Designing an antibody Fv against ribonuclease P protein

The target is the protein component of ribonuclease P from Actinomycetota, part of the enzyme that trims precursor tRNA. Its site is a largely helical surface rich in arginine, with neighbouring strand and loop residues at the edge. All structures and outcomes here come from computer prediction, not measurement, and real binding may differ.

Target sequence: MIGRIPRRVGFAPFRASRVVRESSLSLRLVTDPAAGGVRVAFSTPKRIGSAVERNRTRRRLRELMRARAERLPHGWYLLQADVGSVDNDWGQLGTTLDRALERALRVSAKPVDATIHETASPV

Starting design: VH: EVQLVESGPGLVQPSQSLSITCTVSGFSLSSYSIHWVRQSPGKGLEWLGVIYANGSASYNAAFISRLSITKDNSKSQVFFKMNSLQPNDTAVYYCDREDQEYYYIDYWGQGTLVTVSA VL: DVLMTQSPLSLPVSLGDQASISCRSSQTLLASDGSDYLEWYLQKPGQSPKLLIYKASNRGYGVPDRFSGSGSGTDFTLKISRVEAEDLGVYYCFQSLFLTKTFGGGTKLEIK

Computed backbone of the complex, before any changes:
Amino acid sequence: MIGRIPRRVGFAPFRASRVVRESSLSLRLVTDPAAGGVRVAFSTPKRIGSAVERNRTRRRLRELMRARAERLPHGWYLLQADVGSVDNDWGQLGTTLDRALERALRVSAKPVDATIHETASPV
Amino acid sequence: EVQLVESGPGLVQPSQSLSITCTVSGFSLSSYSIHWVRQSPGKGLEWLGVIYANGSASYNAAFISRLSITKDNSKSQVFFKMNSLQPNDTAVYYCDREDQEYYYIDYWGQGTLVTVSA
Amino acid sequence: DVLMTQSPLSLPVSLGDQASISCRSSQTLLASDGSDYLEWYLQKPGQSPKLLIYKASNRGYGVPDRFSGSGSGTDFTLKISRVEAEDLGVYYCFQSLFLTKTFGGGTKLEIK
């Protein structure tokens, strides 16, 4: 079972998170037992397609996350559909989500010190 | 000298729970993810789950209903618990360390044999 | 879940022969970072498995250069240019890209 991110929480958990980009999906993940479950927000920006296409994609992503929730850690998940996602079939979307989840779990698990300079490296 | 040592009960009765403790040395559990893998004659190597450095866990879909992985960083111990064992759960159980950079399993425990009575 | 199929199941060789082991995945293991998340492990008799190859083609620390990995996507090959007695055992491929990780069924390298 997945839950919604409460309005009072908003997007604050994601401020220091890193984005994982995997093909037609982007994911931010912050593990937190205090979330009380797998709490998901879905983003389907206008650039990916029509309102009908965006709504269908959001519904498919919700169902794919629901199917995975029991094996995922509690926390905050921001799942964004990117260009190309509306053209993925169910299998492609599920495969892409699994890759995004695994990479995000590894990224969120790293010690903060190990991850702090990816964008600020000396040239 | 990185080491992982599994300590389990050896023999388990059908329908009982299995508890295995993995004790690690030579590294910090707060910095490394630990995988659990088992090996049986019928199924070879099976990946069971992982506990990440930050204490979150992920599981093989086939085992999620009966498997729990937790740890205590201060004791350098990882705890594996699996419920409702049956004879086909007889296997050697391993705890394994994941490399921080490339995510392959770089160190394996010696394994502990768990036999479930027929 | 991702199915990993190895062939052959058993590979009898003479010492000094070249050996070639195949691994096929039911889904591409090539991630958007450009890496294939495919490893090879060797389990010698009476021992725990040990890493040989990571990211499809990179030798692990201390692994002899007679071992080479190749392939990308769904088809992968491990080659041993000149088999030595210490190379005998069971070889496993492993994918670590998906949420549930999976091993291949193993290939036993043994003396003719």

Numbering is sequential along each chain. Binder residues are marked VH or VL, and residues without a chain label belong to the target. In the starting model, CDR-H2 lies against target T31, R71, P73 and L105, CDR-H3 meets R106, and the VL loops cover the helix from T95 to R106. Each candidate is made from the working design, the best so far, and compared with it.

1. What does VL F98Q, in CDR-L3, do to the starting design? Result: It comes out ahead in the prediction and becomes the working design. The phenylalanine lies against target T95, D98 and R99, whereas the glutamine only grazes the helix. Other residues engage instead: VL D33 forms a salt bridge with R99, VL L97 reaches T95, and VL L99 reaches D98. Removing a bulky ring from this polar patch may let the surrounding loops settle more closely.

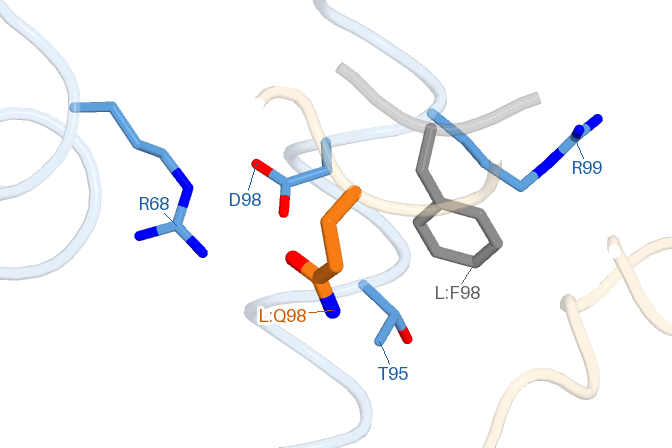
VL F98Q beside target R68, T95, D98 and R99, with the old side chain in gray, the new one in orange and target residues in blue. Only one of the repeated predictions is pictured each time, with dashes for its possible hydrogen bonds; only those that persist from model to model count as bonds in the text.

2. How does VH S56W, in CDR-H2, fare? Result: The substitution is expected to hurt and is not kept. Like the serine, the tryptophan rests on target T31 and P73. It adds a hydrogen bond to T31, and VL Q98 gains one to T95. These gains do not explain the setback, though a large ring may be awkward to accommodate here.

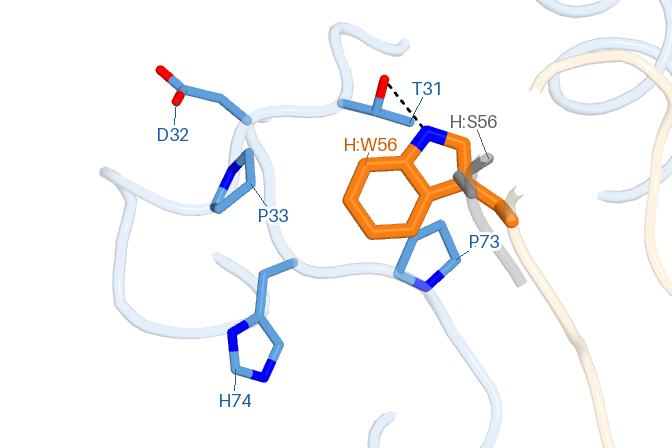
VH S56W with target T31, P73 and their neighbours.

3. What follows from VL L99S, in CDR-L3? Result: This candidate falls far behind in the prediction and is dropped. The leucine nestles against target R68, D98 and L101. With serine, the model cannot place the binder reliably, so no new contacts can be described. The leucine probably serves as a hydrophobic anchor that a short, polar side chain cannot replace.

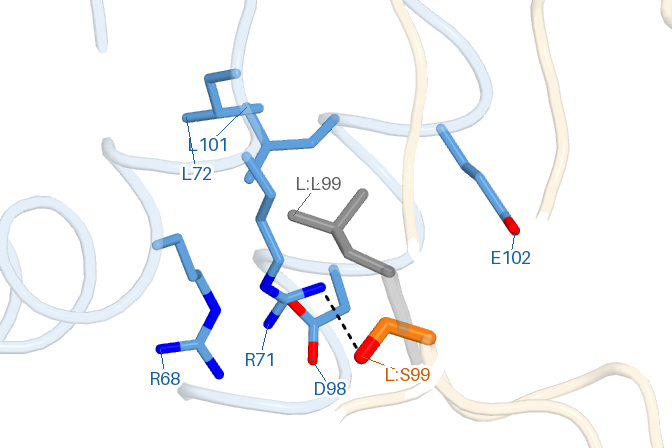
VL L99S with target R68, R71, L72, D98, L101 and E102.

4. What is the effect of VL A31L + Y37N, both in CDR-L1? Result: The pair comes out behind in the prediction, and the working design stays. VL A31 and Y37 both touch target R99, the tyrosine also making a hydrogen bond, but neither replacement holds a consistent contact. The salt bridge from VL D33 to R99 goes too, as does the CDR-L3 packing gained in candidate 1. New contacts from VH I64 to R71 and VH Y103 to K110 apparently do not compensate. A looser hold on R99 is a plausible cause, but neither substitution can be singled out.

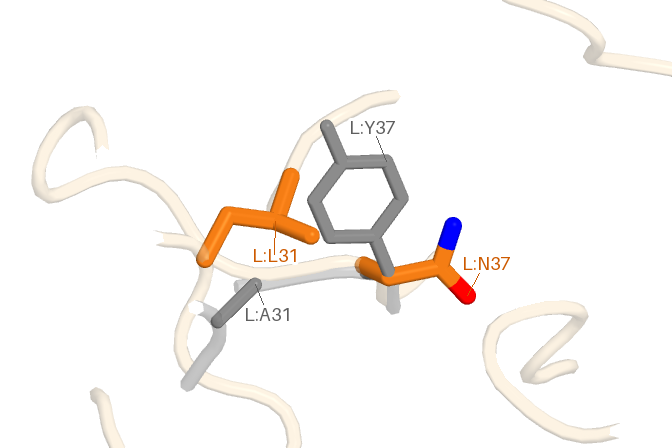
VL A31L + Y37N, with the old binder laid onto the new pose and no target residue near enough to draw.

5. What happens with VH S56R, in CDR-H2? Result: Arginine is expected to hurt, so it is set aside. It hydrogen-bonds to target T31 and S108 but gives up the serine's contact with P73. Nearby, VH Y52 reaches E102 and VH N54 bonds to the backbone of L105. Tryptophan and arginine both add hydrogen bonds and both rank below serine, which suggests that this position suits a small side chain.

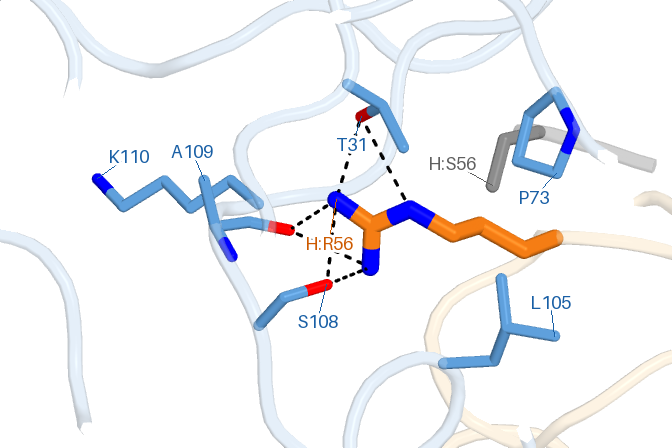
VH S56R with target T31, P73, L105 and S108.

6. Where does VL Q98K + K101Y, in CDR-L3, leave the design? Result: It lands far behind in the prediction and is not carried forward. The lysine at VL 98 touches target D98 but brings a positive charge close to R68. The tyrosine at VL 101 forfeits the salt bridge with E102 and hardly reaches the target. VL L99 also loses R68 and D98, and VH Y52 loses R106. Repulsion, the missing salt bridge or both could be responsible.

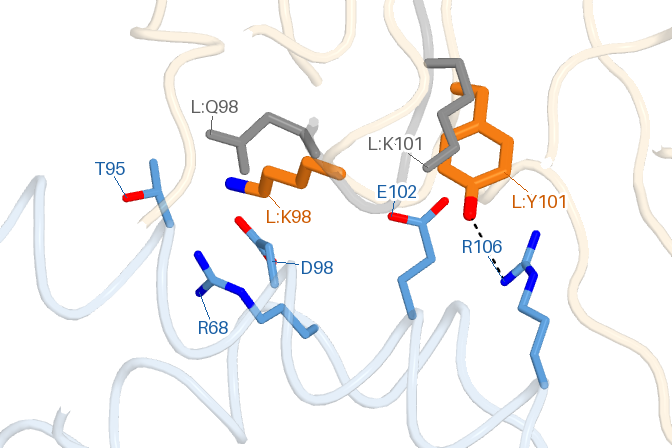
VL Q98K + K101Y with target R68, T95, D98, E102 and R106.

7. How does VH Y59K + D99E, in CDR-H2 and CDR-H3 respectively, compare? Result: Together they are expected to help, and both enter the working design. VH 59 only brushes target R71, whether as tyrosine or lysine, and neither acid at VH 99 has a lasting contact with the target. The contacts offer no explanation for the gain, and it cannot be assigned to either substitution.

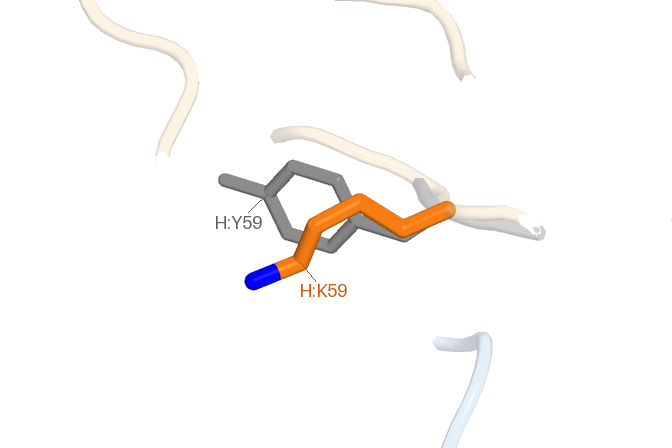
VH Y59K, with no target residue close enough to be drawn.

8. What comes of VH H35D + S56A, in CDR-H1 and CDR-H2 respectively? Result: The prediction puts this candidate ahead, making it the new working design. VH 35 has no stable target contact before or after. At VH 56, the serine by now touches only target P73, while alanine lies against both P73 and T31. VH Y103 also gains packing on E102 and R103. A methyl group plausibly suits the proline and threonine, and an added negative charge may suit the basic surface, but their contributions are not separated.

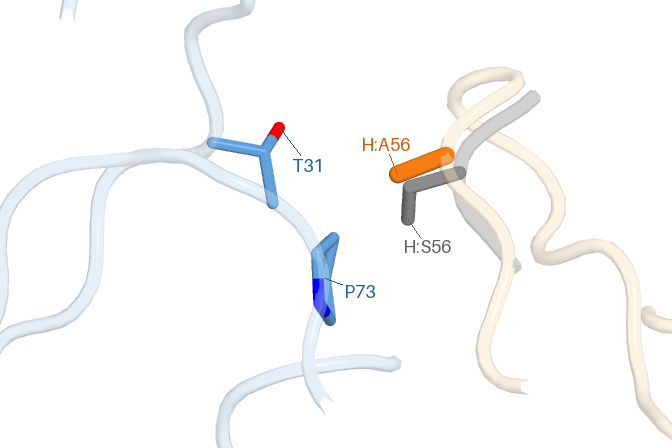
VH S56A beside target T31 and P73.

9. What does VH N54W + VL Y37E, in CDR-H2 and CDR-L1, bring? Result: The combination is expected to hurt badly and is discarded. The tryptophan trades the asparagine's hydrogen bond to target T31 for packing on T31 and L105 and a bond to the L105 backbone. The glutamate replaces the tyrosine's packing and hydrogen bond on R99 with a salt bridge. VL D33 also pairs with R99, but VL K55 now sits near that like charge, and VH Y103 loses E102. Either substitution may be at fault, and the new salt bridges do not rescue the pair.

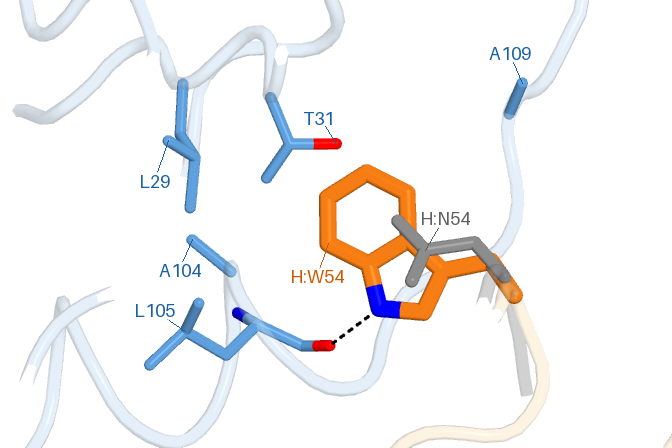
VH N54W with target L29, T31, A104, L105 and A109.

10. What about VL L97I + L99I, both in CDR-L3? Result: The prediction is about level, so the leucines remain. VL I97 keeps the contacts with target T95 and R99. VL I99 retains L72 and L101 and exchanges R68 and E102 for R71, which VH A61 no longer touches. Set beside the serine of candidate 3, this suggests that hydrophobic bulk matters more at VL 99 than exact branching.

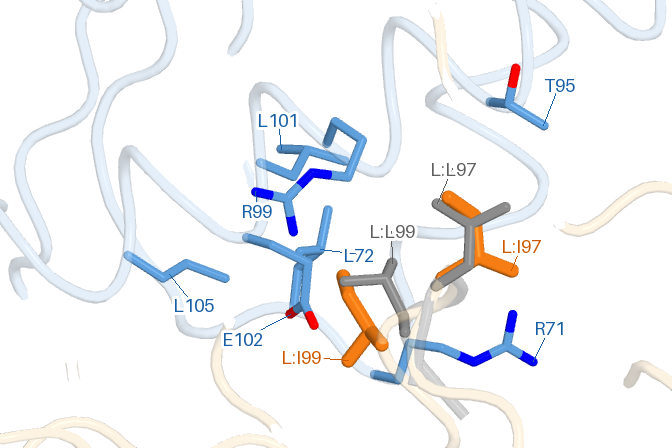
VL L97I + L99I with target R71, L72, T95, R99 and L101.

11. How does the design respond to VH N54D + VL Y37S, in CDR-H2 and CDR-L1? Result: It comes out far behind in the prediction, and neither substitution is kept. The aspartate preserves the hydrogen bond to target T31, but the serine loses the tyrosine's hold on R99, and VL K101 sits near the similarly charged R106. Losing the ring is a possible cause, although the new charge at VH 54 is not tested alone.

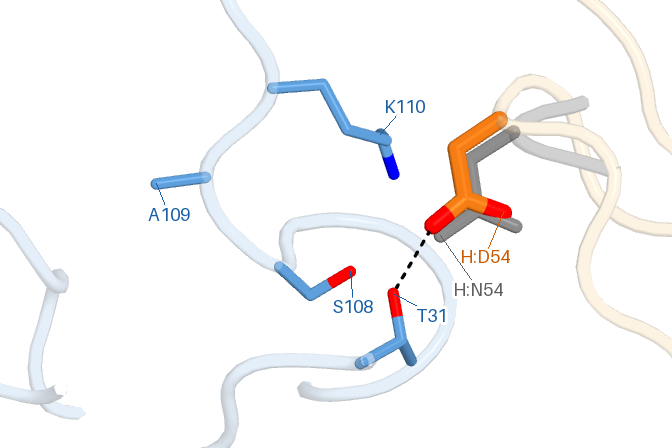
VH N54D with target T31, S108, A109 and K110.

12. What is the outcome of VH E98R + Y103T, both in CDR-H3? Result: These substitutions are expected to hurt considerably and are left out. The arginine turns a salt bridge with target R106 into a meeting of positive charges. The threonine still touches R106 but lacks the tyrosine's reach to E102 and R103. A hydrogen bond from VH S33 to R106 and a salt bridge from VL D33 to R99 appear, yet repulsion and lost packing probably outweigh them.

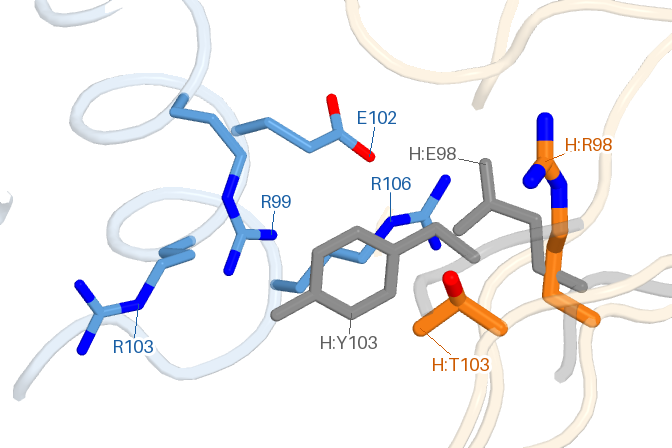
VH E98R + Y103T with target R99, E102, R103 and R106.

13. What does VH E98Y do on its own? Result: It makes little predicted difference, and the glutamate stays. The tyrosine lies against target R106 in place of the salt bridge. VH D35 now forms its own salt bridge with R106 and VH S33 adds a hydrogen bond, though VL K101 comes near that arginine's charge. The glutamate thus seems replaceable when other residues can partner R106.

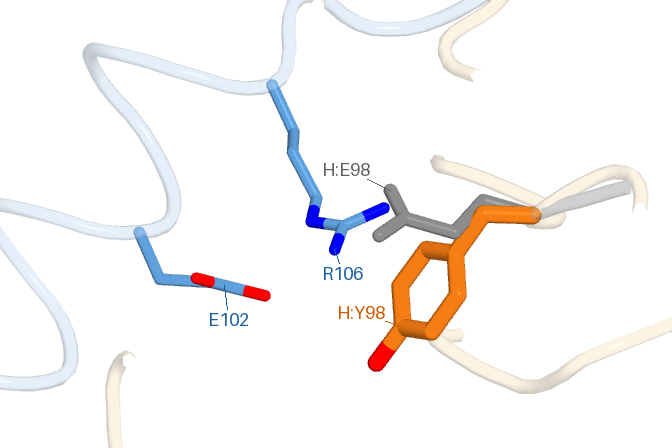
VH E98Y with target E102 and R106, the old binder laid onto the new pose.

14. How does VH S33Q, in CDR-H1, turn out? Result: This candidate roughly ties in the prediction and is not adopted. The serine scarcely reaches target R106, while the longer glutamine rests against it. VH Y103, however, loses E102 and R103, so the gain and loss may cancel.

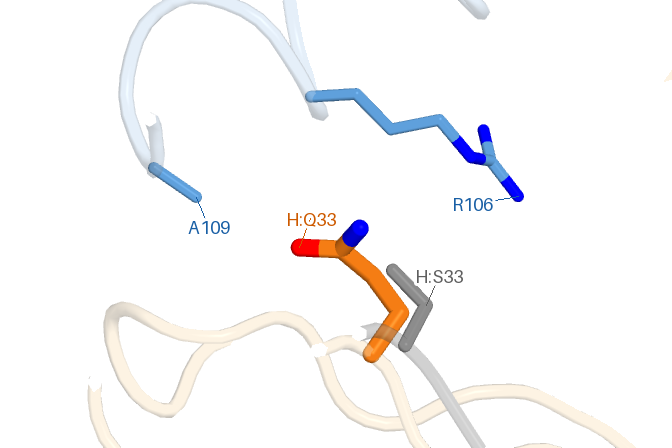
VH S33Q beside target R106 and A109.

15. What is expected of VL Y37W + L97D, in CDR-L1 and CDR-L3? Result: The pair is expected neither to help nor to hurt appreciably, leaving the working design unchanged. The tryptophan loses the tyrosine's contacts with target R99, and VL A31 loses R99 too. The aspartate gives up the leucine's contact with T95 but stays on R99 and adds a salt bridge. Elsewhere, VH Y103 loses E102 and R103, while CDR-H2 gains S108 and A109 and VL Q27 bonds to T95. VL Y37 is therefore not indispensable, perhaps because the aspartate takes over at R99.

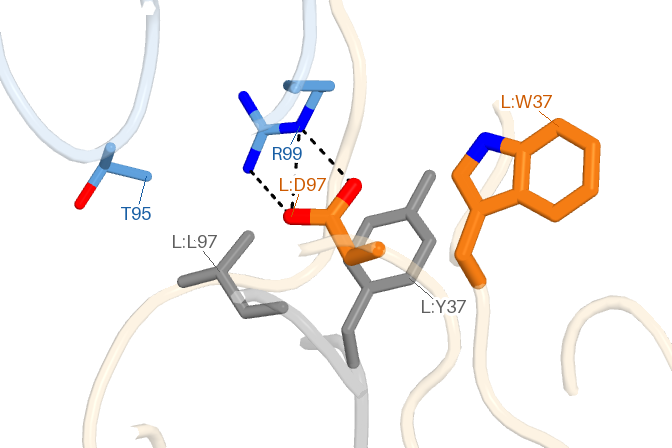
VL Y37W + L97D with target T95 and R99.

16. And how does VH S33N, in CDR-H1, fare? Result: Asparagine comes out behind in the prediction and is not retained. Like serine it only skims target R106, and it also brushes A109. VH Y52 gains A109 and VL L99 gains R71, but VH S58 loses its bond to the R71 backbone, VH Y103 loses E102 and R103, and VL K101 nears the positive R106. Both amides may disturb VH Y103, with only glutamine long enough to compensate by packing on R106.

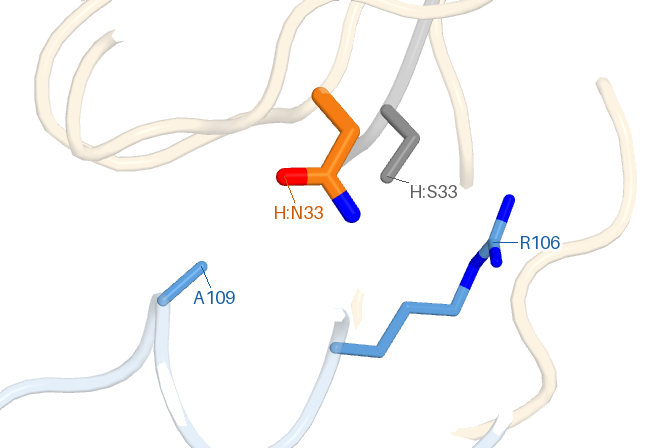
VH S33N beside target R106 and A109.

The best design overall is candidate 8, which carries VL F98Q and VH H35D + S56A + Y59K + D99E. It comes out far ahead of the start in the prediction, and its interface is modelled with confidence.

Final design: VH: EVQLVESGPGLVQPSQSLSITCTVSGFSLSSYSIDWVRQSPGKGLEWLGVIYANGAASKNAAFISRLSITKDNSKSQVFFKMNSLQPNDTAVYYCDREEQEYYYIDYWGQGTLVTVSA VL: DVLMTQSPLSLPVSLGDQASISCRSSQTLLASDGSDYLEWYLQKPGQSPKLLIYKASNRGYGVPDRFSGSGSGTDFTLKISRVEAEDLGVYYCFQSLQLTKTFGGGTKLEIK

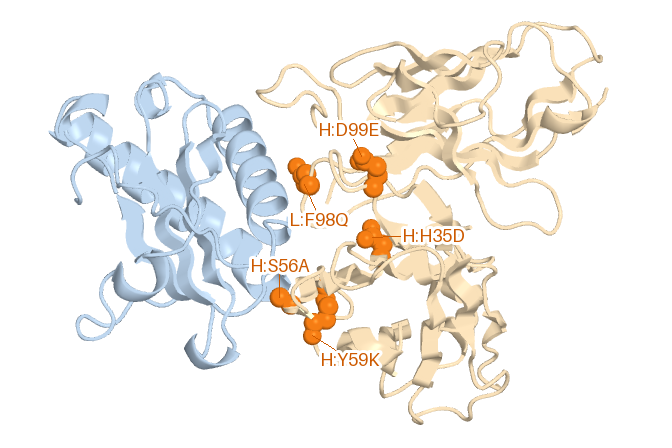
The whole final complex, with the target in pale blue, the binder in pale orange and side chains that differ from the start as orange spheres.

The predictions favor a binder with a hydrophobic anchor surrounded by partners for the target's charged residues. VL 99 calls for leucine or a similar side chain against target L72 and L101. Target R99 is held by VL A31, Y37 and L97, and E102 pairs with VL K101. Target R106 suits glutamate or tyrosine at VH 98, with VH Y52 and Y103 packed alongside. At the edges, VH 56 is best kept small against T31 and P73, and glutamine is preferred to phenylalanine at VL 98. Hydrogen bonds from VH N54 to T31, VL S32 to E22, and VH S58 and VL T100 to R71 complete the modelled interface.

The predictions argue against a small polar residue at VL 99, a bulky one at VH 56 and asparagine at VH 33. Paired substitutions also caution against placing positive charges beside target R68 or R106, and against changing VH N54 and VL Y37 together. Extra hydrogen bonds or salt bridges alone are no assurance of better predicted binding on this surface.